Client: How does this minibinder sit on its target, the ribonuclease P protein component from the Parcubacteria group?

Target: MFKKSERVTKREFTDFFATGKRHHFPLCSIITLPFPKRKVAVVVSKKVVKSAVKRNLIKRRVFAVLHNELSSSNYKGVLLVIVKPAFATLSRKQAAEEFRSIIAQVIKSA

Starting design: QRRISERNWRRFERRVERRLGKPPEAYFAKYGGEEAAAARAAEEFDVDFDEDDEGESEEETRRFFLTLALYALLEAAQ

In silico complex, binder last:
């Protein structure tokens, strides 16, 4: 689980989004930026799913994948994730596996 | 820090205009201005911030949601 100091604030999000490198995928958009420590945010459009409970589950799963991938690679830097509606067209297992692959790819190119 | 954020925001605004052909103000005007556009984005996106994000101004929160509004427009143009 990410510590509070590893979570992006609203002001930081604006700055990071404005200056970071953009990565576009069917399931999500990702923004990366070099930074001395890891800083993460996850945003879910209500178009993904109407239920707030289900959106929170999506956020938890996305954070879990991020934590595993960033920790195993010892990644340092900003990583913002914006989940797209296509995420909900996949099973939970398929979405998690595809998202993991996306993160692994982004870490290499960031 | 506010001066750095203002510089970054202006740079972002220029990028939006370059990519979409109009400045952000034109898009916000369609919703009734910046406050209305931010309110619409706040209803459209579910974000992962603690409610006790102390120290953030109303303007910083507004810009966060305006950023998401502009993200949605940039995505639609892709």
């Amino acid at each position: 689980m990410f510590k509070k100091s590893e979570r992006v604030t609203k002001r930081e999000f604006t700055d990071f989004f404005a200056t970071g490198k953009r990565h576009h995928f069917p399931l999500c958009s990702i923004i990366t930026l070099p930074f001395p420590k890891r800083k993460v945010a996850v945003v879910v459009s209500k178009k993904v799913v109407k239920s707030a409970v289900k959106r929170n589950l999506i956020k938890r799963r996305v954070f879990a994948v991020l934590h595993n991938e960033l920790s195993s690679s010892n990644y340092k830097g900003v990583l913002l994730v914006i989940v797209k509606p296509a995420f909900a067209t996949l099973s939970r297992k398929q979405a998690a596996e595809e998202f993991r692959s996306i993160i692994a790819q982004v870490i290499k190119s960031a | 820090q506010r001066r750095i954020s203002e510089r970054n925001w202006r740079r972002f605004e220029r990028r939006v205009e370059r990519r979409l052909g109009k400045p952000p103000e034109a898009y916000f005007a369609k919703y009734g201005g910046e406050e209305a556009a931010a309110a619409r984005a706040a209803e459209e996106f579910d974000v992962d911030f603690d409610e006790d994000d102390e120290g953030e101004s109303e303007e910083e929160t507004r810009r966060f949601f305006l950023t998401l509004a502009l993200y949605a427009l940039l995505e639609a143009a892709q």

Consultant: Every structure and outcome here is computed, with no binding measured. The binder's first and fourth helices cover target Phe13, Thr14 and Phe17. An acidic binder loop follows the target strand at Val43 and Val44 and forms salt bridges with target Lys4, Lys10, Arg55 and Lys59.

Client: What does Glu44→Phe/Asp48→Gly do to the binder?

Consultant: Predicted affinity is lower. Phe44 lies against target Lys47 but cannot keep glutamate's salt bridge to it. Gly48 adds a backbone hydrogen bond with target Val42, while binder Asp46 loses its bridge to target Lys59. The lost charge pairs may outweigh the gains.

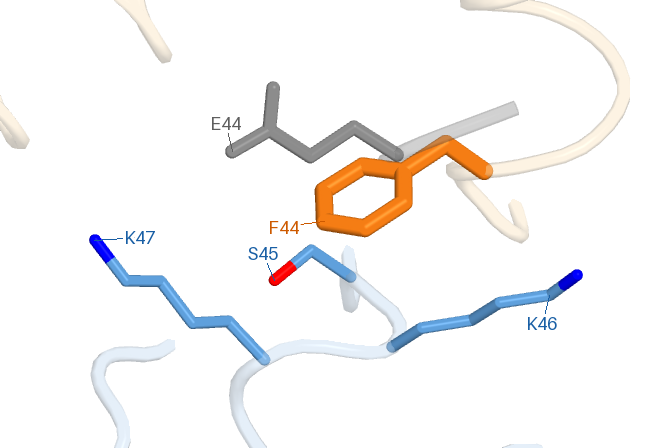
Glu44→Phe near target Ser45, Lys46 and Lys47, with the old side chain gray, the new one orange and target residues blue. Each close-up shows one of several predicted models, with close polar atoms joined by dashes; only those that persist from model to model count as bonds in the text.

Client: And Asp46→Phe/Glu56→Tyr?

Consultant: This mutant is expected to be a far weaker binder. The rings still touch the target, but Asp46's salt bridges to target Arg55 and Lys59 disappear, as does Glu56's to target Lys10. These basic patches probably prefer carboxylates.

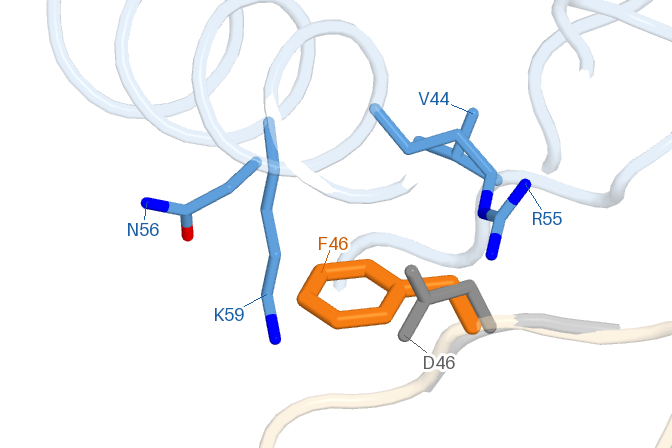
Asp46→Phe beside target Val44, Arg55, Asn56 and Lys59.

Client: What about Asn8→Ile/Asp48→Ala?

Consultant: It is expected to reduce affinity. Ile8 rests on target Asp15 and Thr19, and Ala48 meets target Phe63 and the Val42 backbone. Binder Asp46 again loses its bridge to target Lys59, though that need not be the cause.

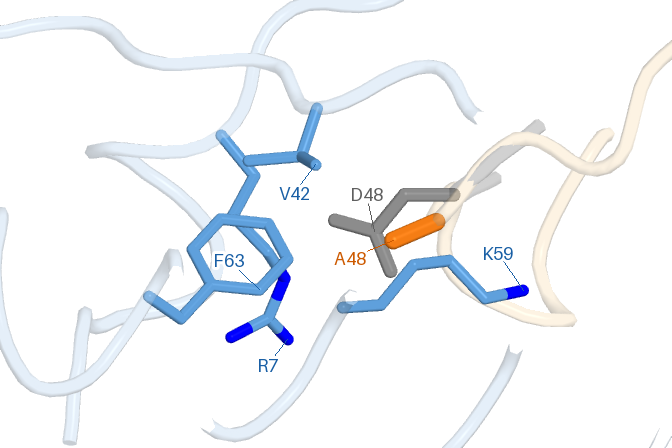
Asp48→Ala near target Arg7, Val42, Lys59 and Phe63.

Client: How does Ser5→Ala/Glu60→Tyr fare?

Consultant: The pair is predicted to diminish binding. Ala5 lacks the hydroxyl that hydrogen-bonds to target Asp15, and Tyr60 merely leans on target Arg11 as glutamate does. The missing bond may contribute.

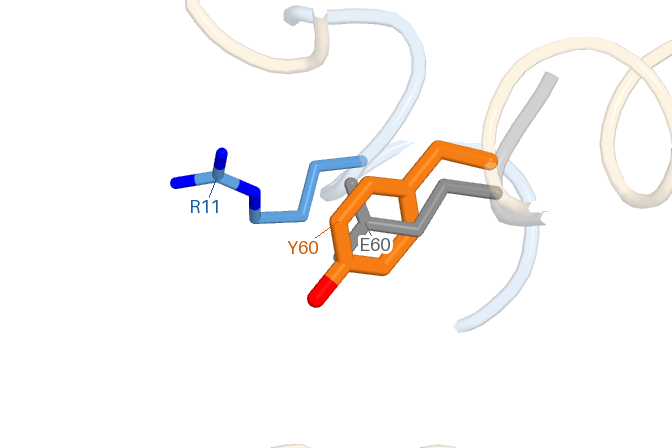
Glu60→Tyr beside target Arg11.

Client: And Thr67→Val/Leu68→Ile, in the fourth helix?

Consultant: Predicted affinity is much lower. Position 67 still touches target Phe17, and position 68 target Phe13 and Val43, so the contacts don't explain it. Threonine's hydroxyl or leucine's shape may matter.

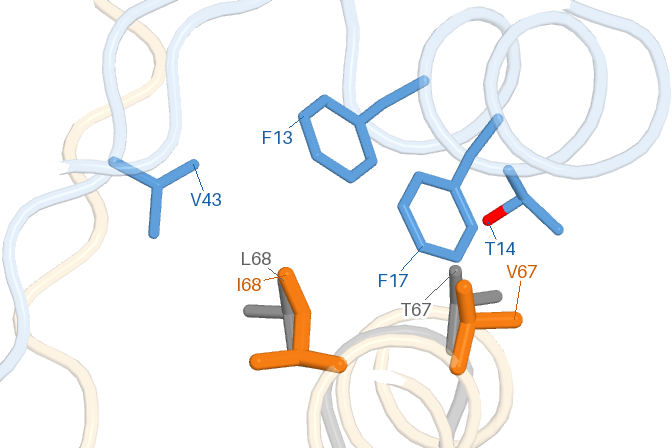
Thr67→Val/Leu68→Ile with target Phe13, Thr14, Phe17 and Val43.

Client: What happens with Glu56→Asp/Phe64→Asn?

Consultant: It is expected to be a weaker binder, leaving the starting design as the running best. The shorter Asp56 lets go of target Thr9, Lys10 and Arg11. Asn64 adds hydrogen bonds to target Thr14 and the Lys10 backbone, apparently without compensating.

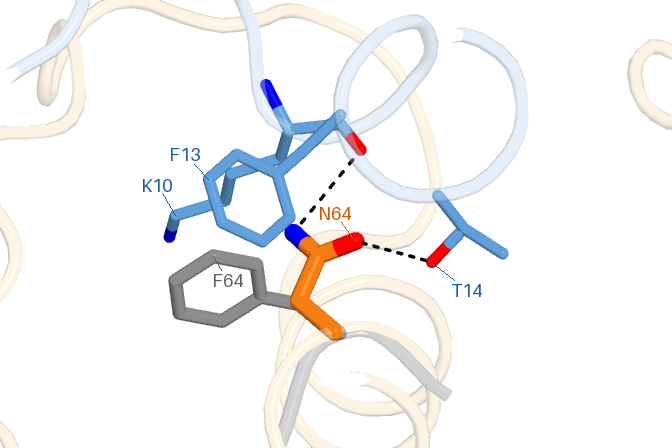
Phe64→Asn among target Lys10, Phe13 and Thr14.

Client: And Asp50→Asn/Phe64→Ala?

Consultant: Predicted affinity is higher, making this the running best. In the loop, Asn50 trades a salt bridge with target Lys4 for hydrogen bonds to the target backbone at Lys4 and Val8. Ala64 gives up the ring's contact with target Phe13, while its backbone bonds to target Thr14. A small side chain may let the helix settle, but either replacement could be responsible.

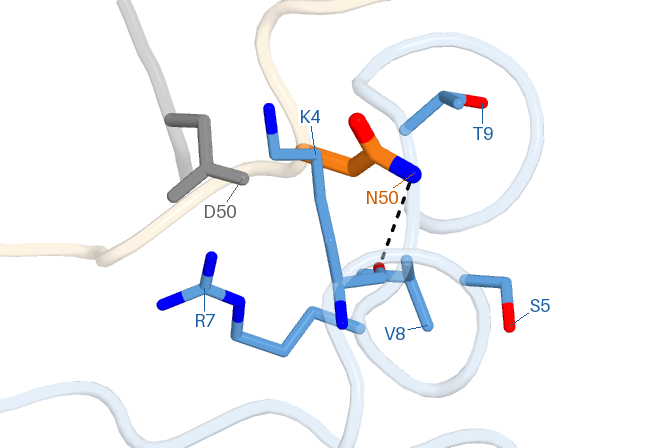
Asp50→Asn near target Lys4, Arg7, Val8 and Thr9, with the old binder overlaid on the new pose.

Client: From there, what does Ser5→His/Glu56→Asp do?

Consultant: It is predicted to boost binding, and both replacements carry forward. His5 keeps the hydrogen bond to target Asp15 and extends onto target Arg11 and Thr14. Asp56 bonds to the target backbone at Lys10 and Arg11, whereas glutamate in this background reaches only Lys10. Alongside Asn64, aspartate holds nothing steadily, so its role seems to depend on context.

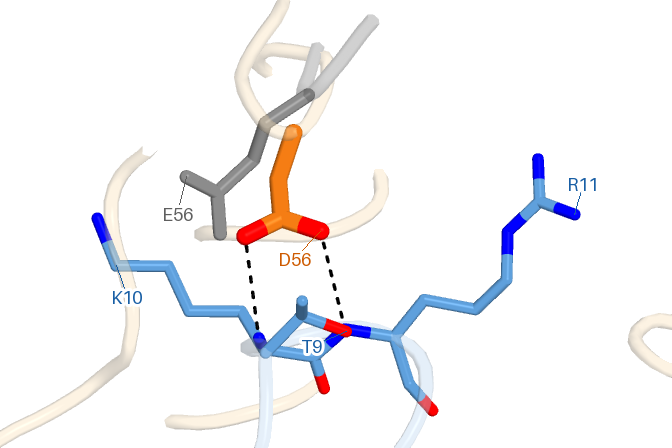
Glu56→Asp beside target Thr9, Lys10 and Arg11.

Client: What about Asn8→Gln/Trp9→Phe, in the first helix?

Consultant: That is expected to reduce affinity. Gln8 stays on target Thr19 but drops the hydrogen bond that Asn8 now makes to target Asp15. Phe9 still touches target Thr14, with a smaller ring. Either difference could count.

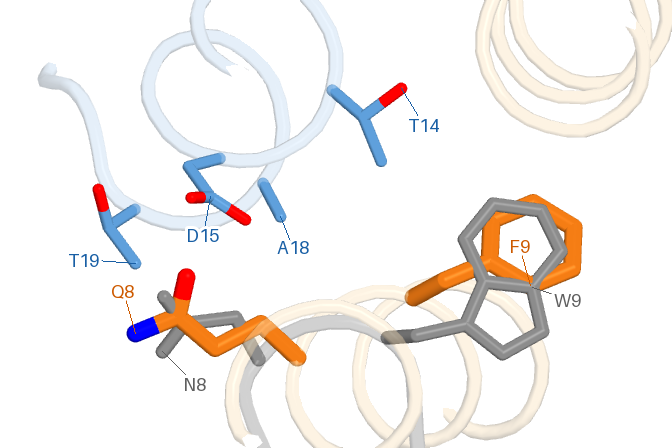
Asn8→Gln/Trp9→Phe with target Thr14, Asp15, Ala18 and Thr19.

Client: And Ala64→Ile/Thr67→Val?

Consultant: This mutant is predicted to diminish binding sharply. Ile64 reaches target Phe13 but loses the backbone bond to target Thr14, and Val67 exchanges target Phe13 for Thr14. Binder His5 also slips off target Arg11 and Thr14. Both Val67 mutants fare badly, which casts suspicion on valine without isolating it.

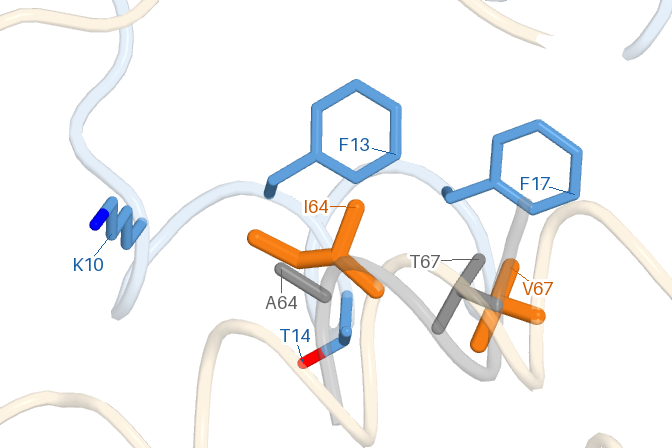
Ala64→Ile/Thr67→Val against target Lys10, Phe13, Thr14 and Phe17.

Client: How does Gln1→Ser/Glu60→Asp compare?

Consultant: It is expected to enhance affinity and becomes the running best. The contacts offer no clear reason: position 1 only grazes target Arg11 either way, and Asp60 stays against that arginine without the salt bridge Glu60 makes in this background.

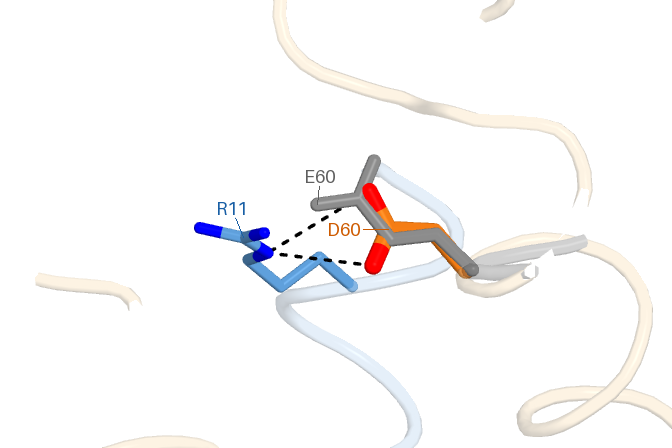
Glu60→Asp next to target Arg11.

Client: What does Asn8→Ile/Asp48→Ala do on this design?

Consultant: Predicted affinity is about the same, so it isn't kept. Ile8 swaps the hydrogen bond to target Asp15 for simple packing, and Ala48 removes a salt bridge that Asp48 now makes with target Lys59. This background apparently tolerates the pair better than the starting design does.

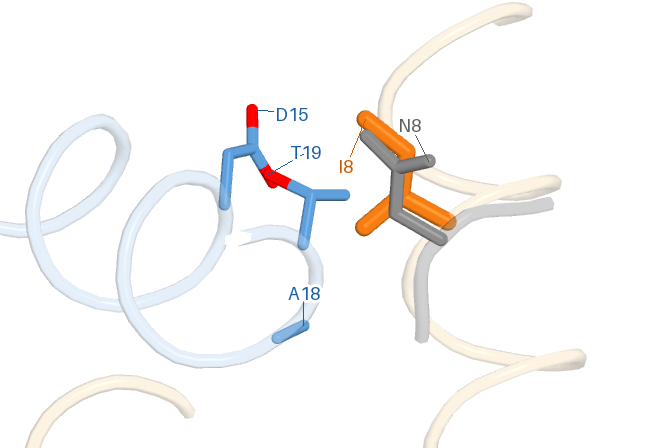
Asn8→Ile near target Asp15, Ala18 and Thr19.

Client: And Arg3→Glu/Asn8→Ile?

Consultant: Binding is predicted to stay about level. Position 3 has no lasting target contact with either charge, and Ile8 again rests on target Asp15 and Thr19, perhaps offsetting the lost hydrogen bond.

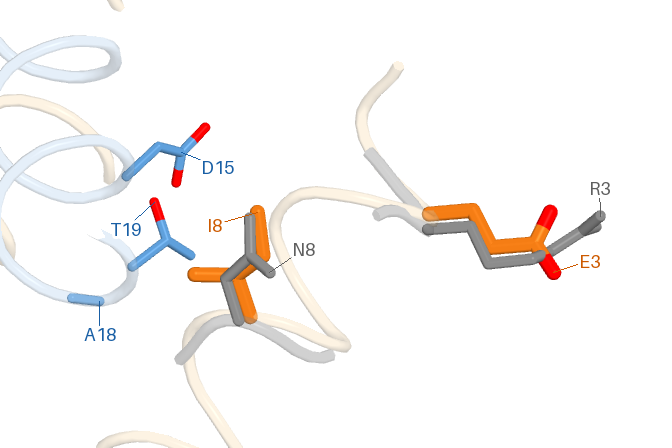
Arg3→Glu/Asn8→Ile, shown with target Asp15, Ala18 and Thr19.

Client: What about Glu43→Asp/Glu54→Pro?

Consultant: It is expected to be a comparable binder. Asp43, in the third helix, keeps the backbone hydrogen bond to target Lys46 and adds a salt bridge to it. Position 54 remains outside the interface, but binder Asp56 loses its bond to the target Arg11 backbone, possibly cancelling the gain.

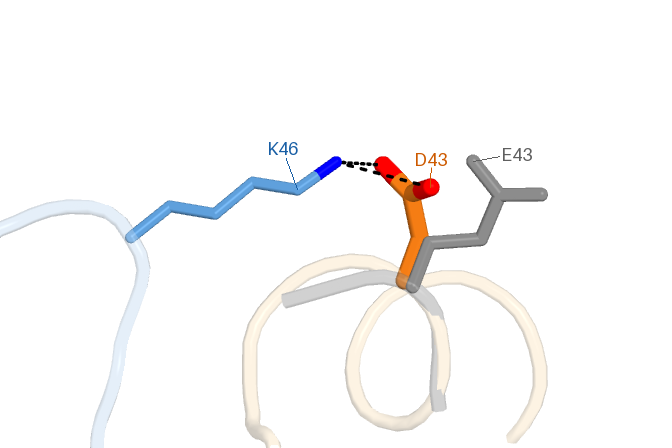
Glu43→Asp beside target Lys46.

Client: And Glu43→Asp/Asp48→Ala?

Consultant: Predicted affinity is essentially unchanged. Asp43 gains the salt bridge with target Lys46 while Ala48 forfeits the one with target Lys59, plausibly an even trade.

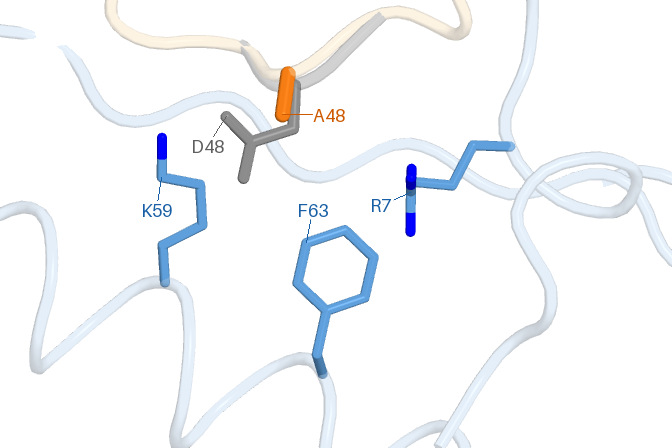
Asp48→Ala with target Arg7, Lys59 and Phe63.

Client: How does Asp56→Glu/Phe65→Tyr fare?

Consultant: It is expected to leave affinity much as it is. Glu56 holds the target backbone at Lys10 but not Arg11, and position 65 goes from brushing target Lys10 to no stable contact. Either acid seems acceptable at 56 here.

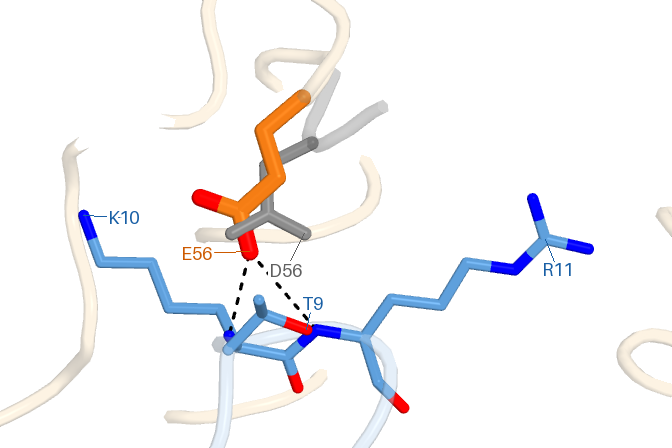
Asp56→Glu near target Thr9, Lys10 and Arg11.

Client: Which design is best overall?

Consultant: The one carrying Gln1→Ser/Ser5→His/Asp50→Asn/Glu56→Asp/Glu60→Asp/Phe64→Ala. Its predicted affinity is far higher than the starting design's, and its interface is modelled with confidence.

Final design: SRRIHERNWRRFERRVERRLGKPPEAYFAKYGGEEAAAARAAEEFDVDFNEDDEGDSEEDTRRAFLTLALYALLEAAQ

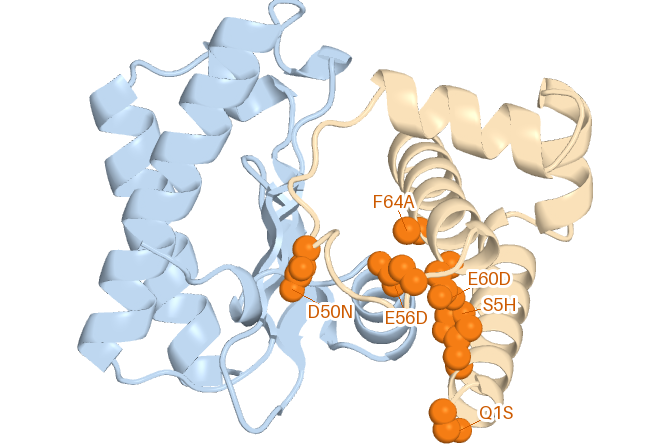
The final complex, with the target pale blue, the binder pale orange and side chains that differ from the start as orange spheres.

Client: So what does this target want from a binder?

Consultant: The predictions favor a hydrophobic center edged with polar contacts. Binder Phe12, Phe45, Val47, Phe49, Thr67, Leu68 and Tyr71 cover target Phe13, Phe17 and Val43, though only 67 and 68 are varied here. Around them, the favored pattern has Asp46 facing target Arg55, an acid at 56 holding the target Lys10 backbone, and Trp9 on target Thr14. The gains come in pairs: backbone-binding Asn50 with small Ala64, hydrogen-bonding His5 with Asp56, and the shorter Ser1 with Asp60.

The predictions disfavor mutants that put aromatic rings in place of the acids at 44, 46, 56 or 60, and those combining Val67 with isoleucine at 64 or 68. Although this target surface is basic, an extra salt bridge does not reliably raise predicted affinity, so fit and backbone hydrogen bonds appear to matter alongside charge.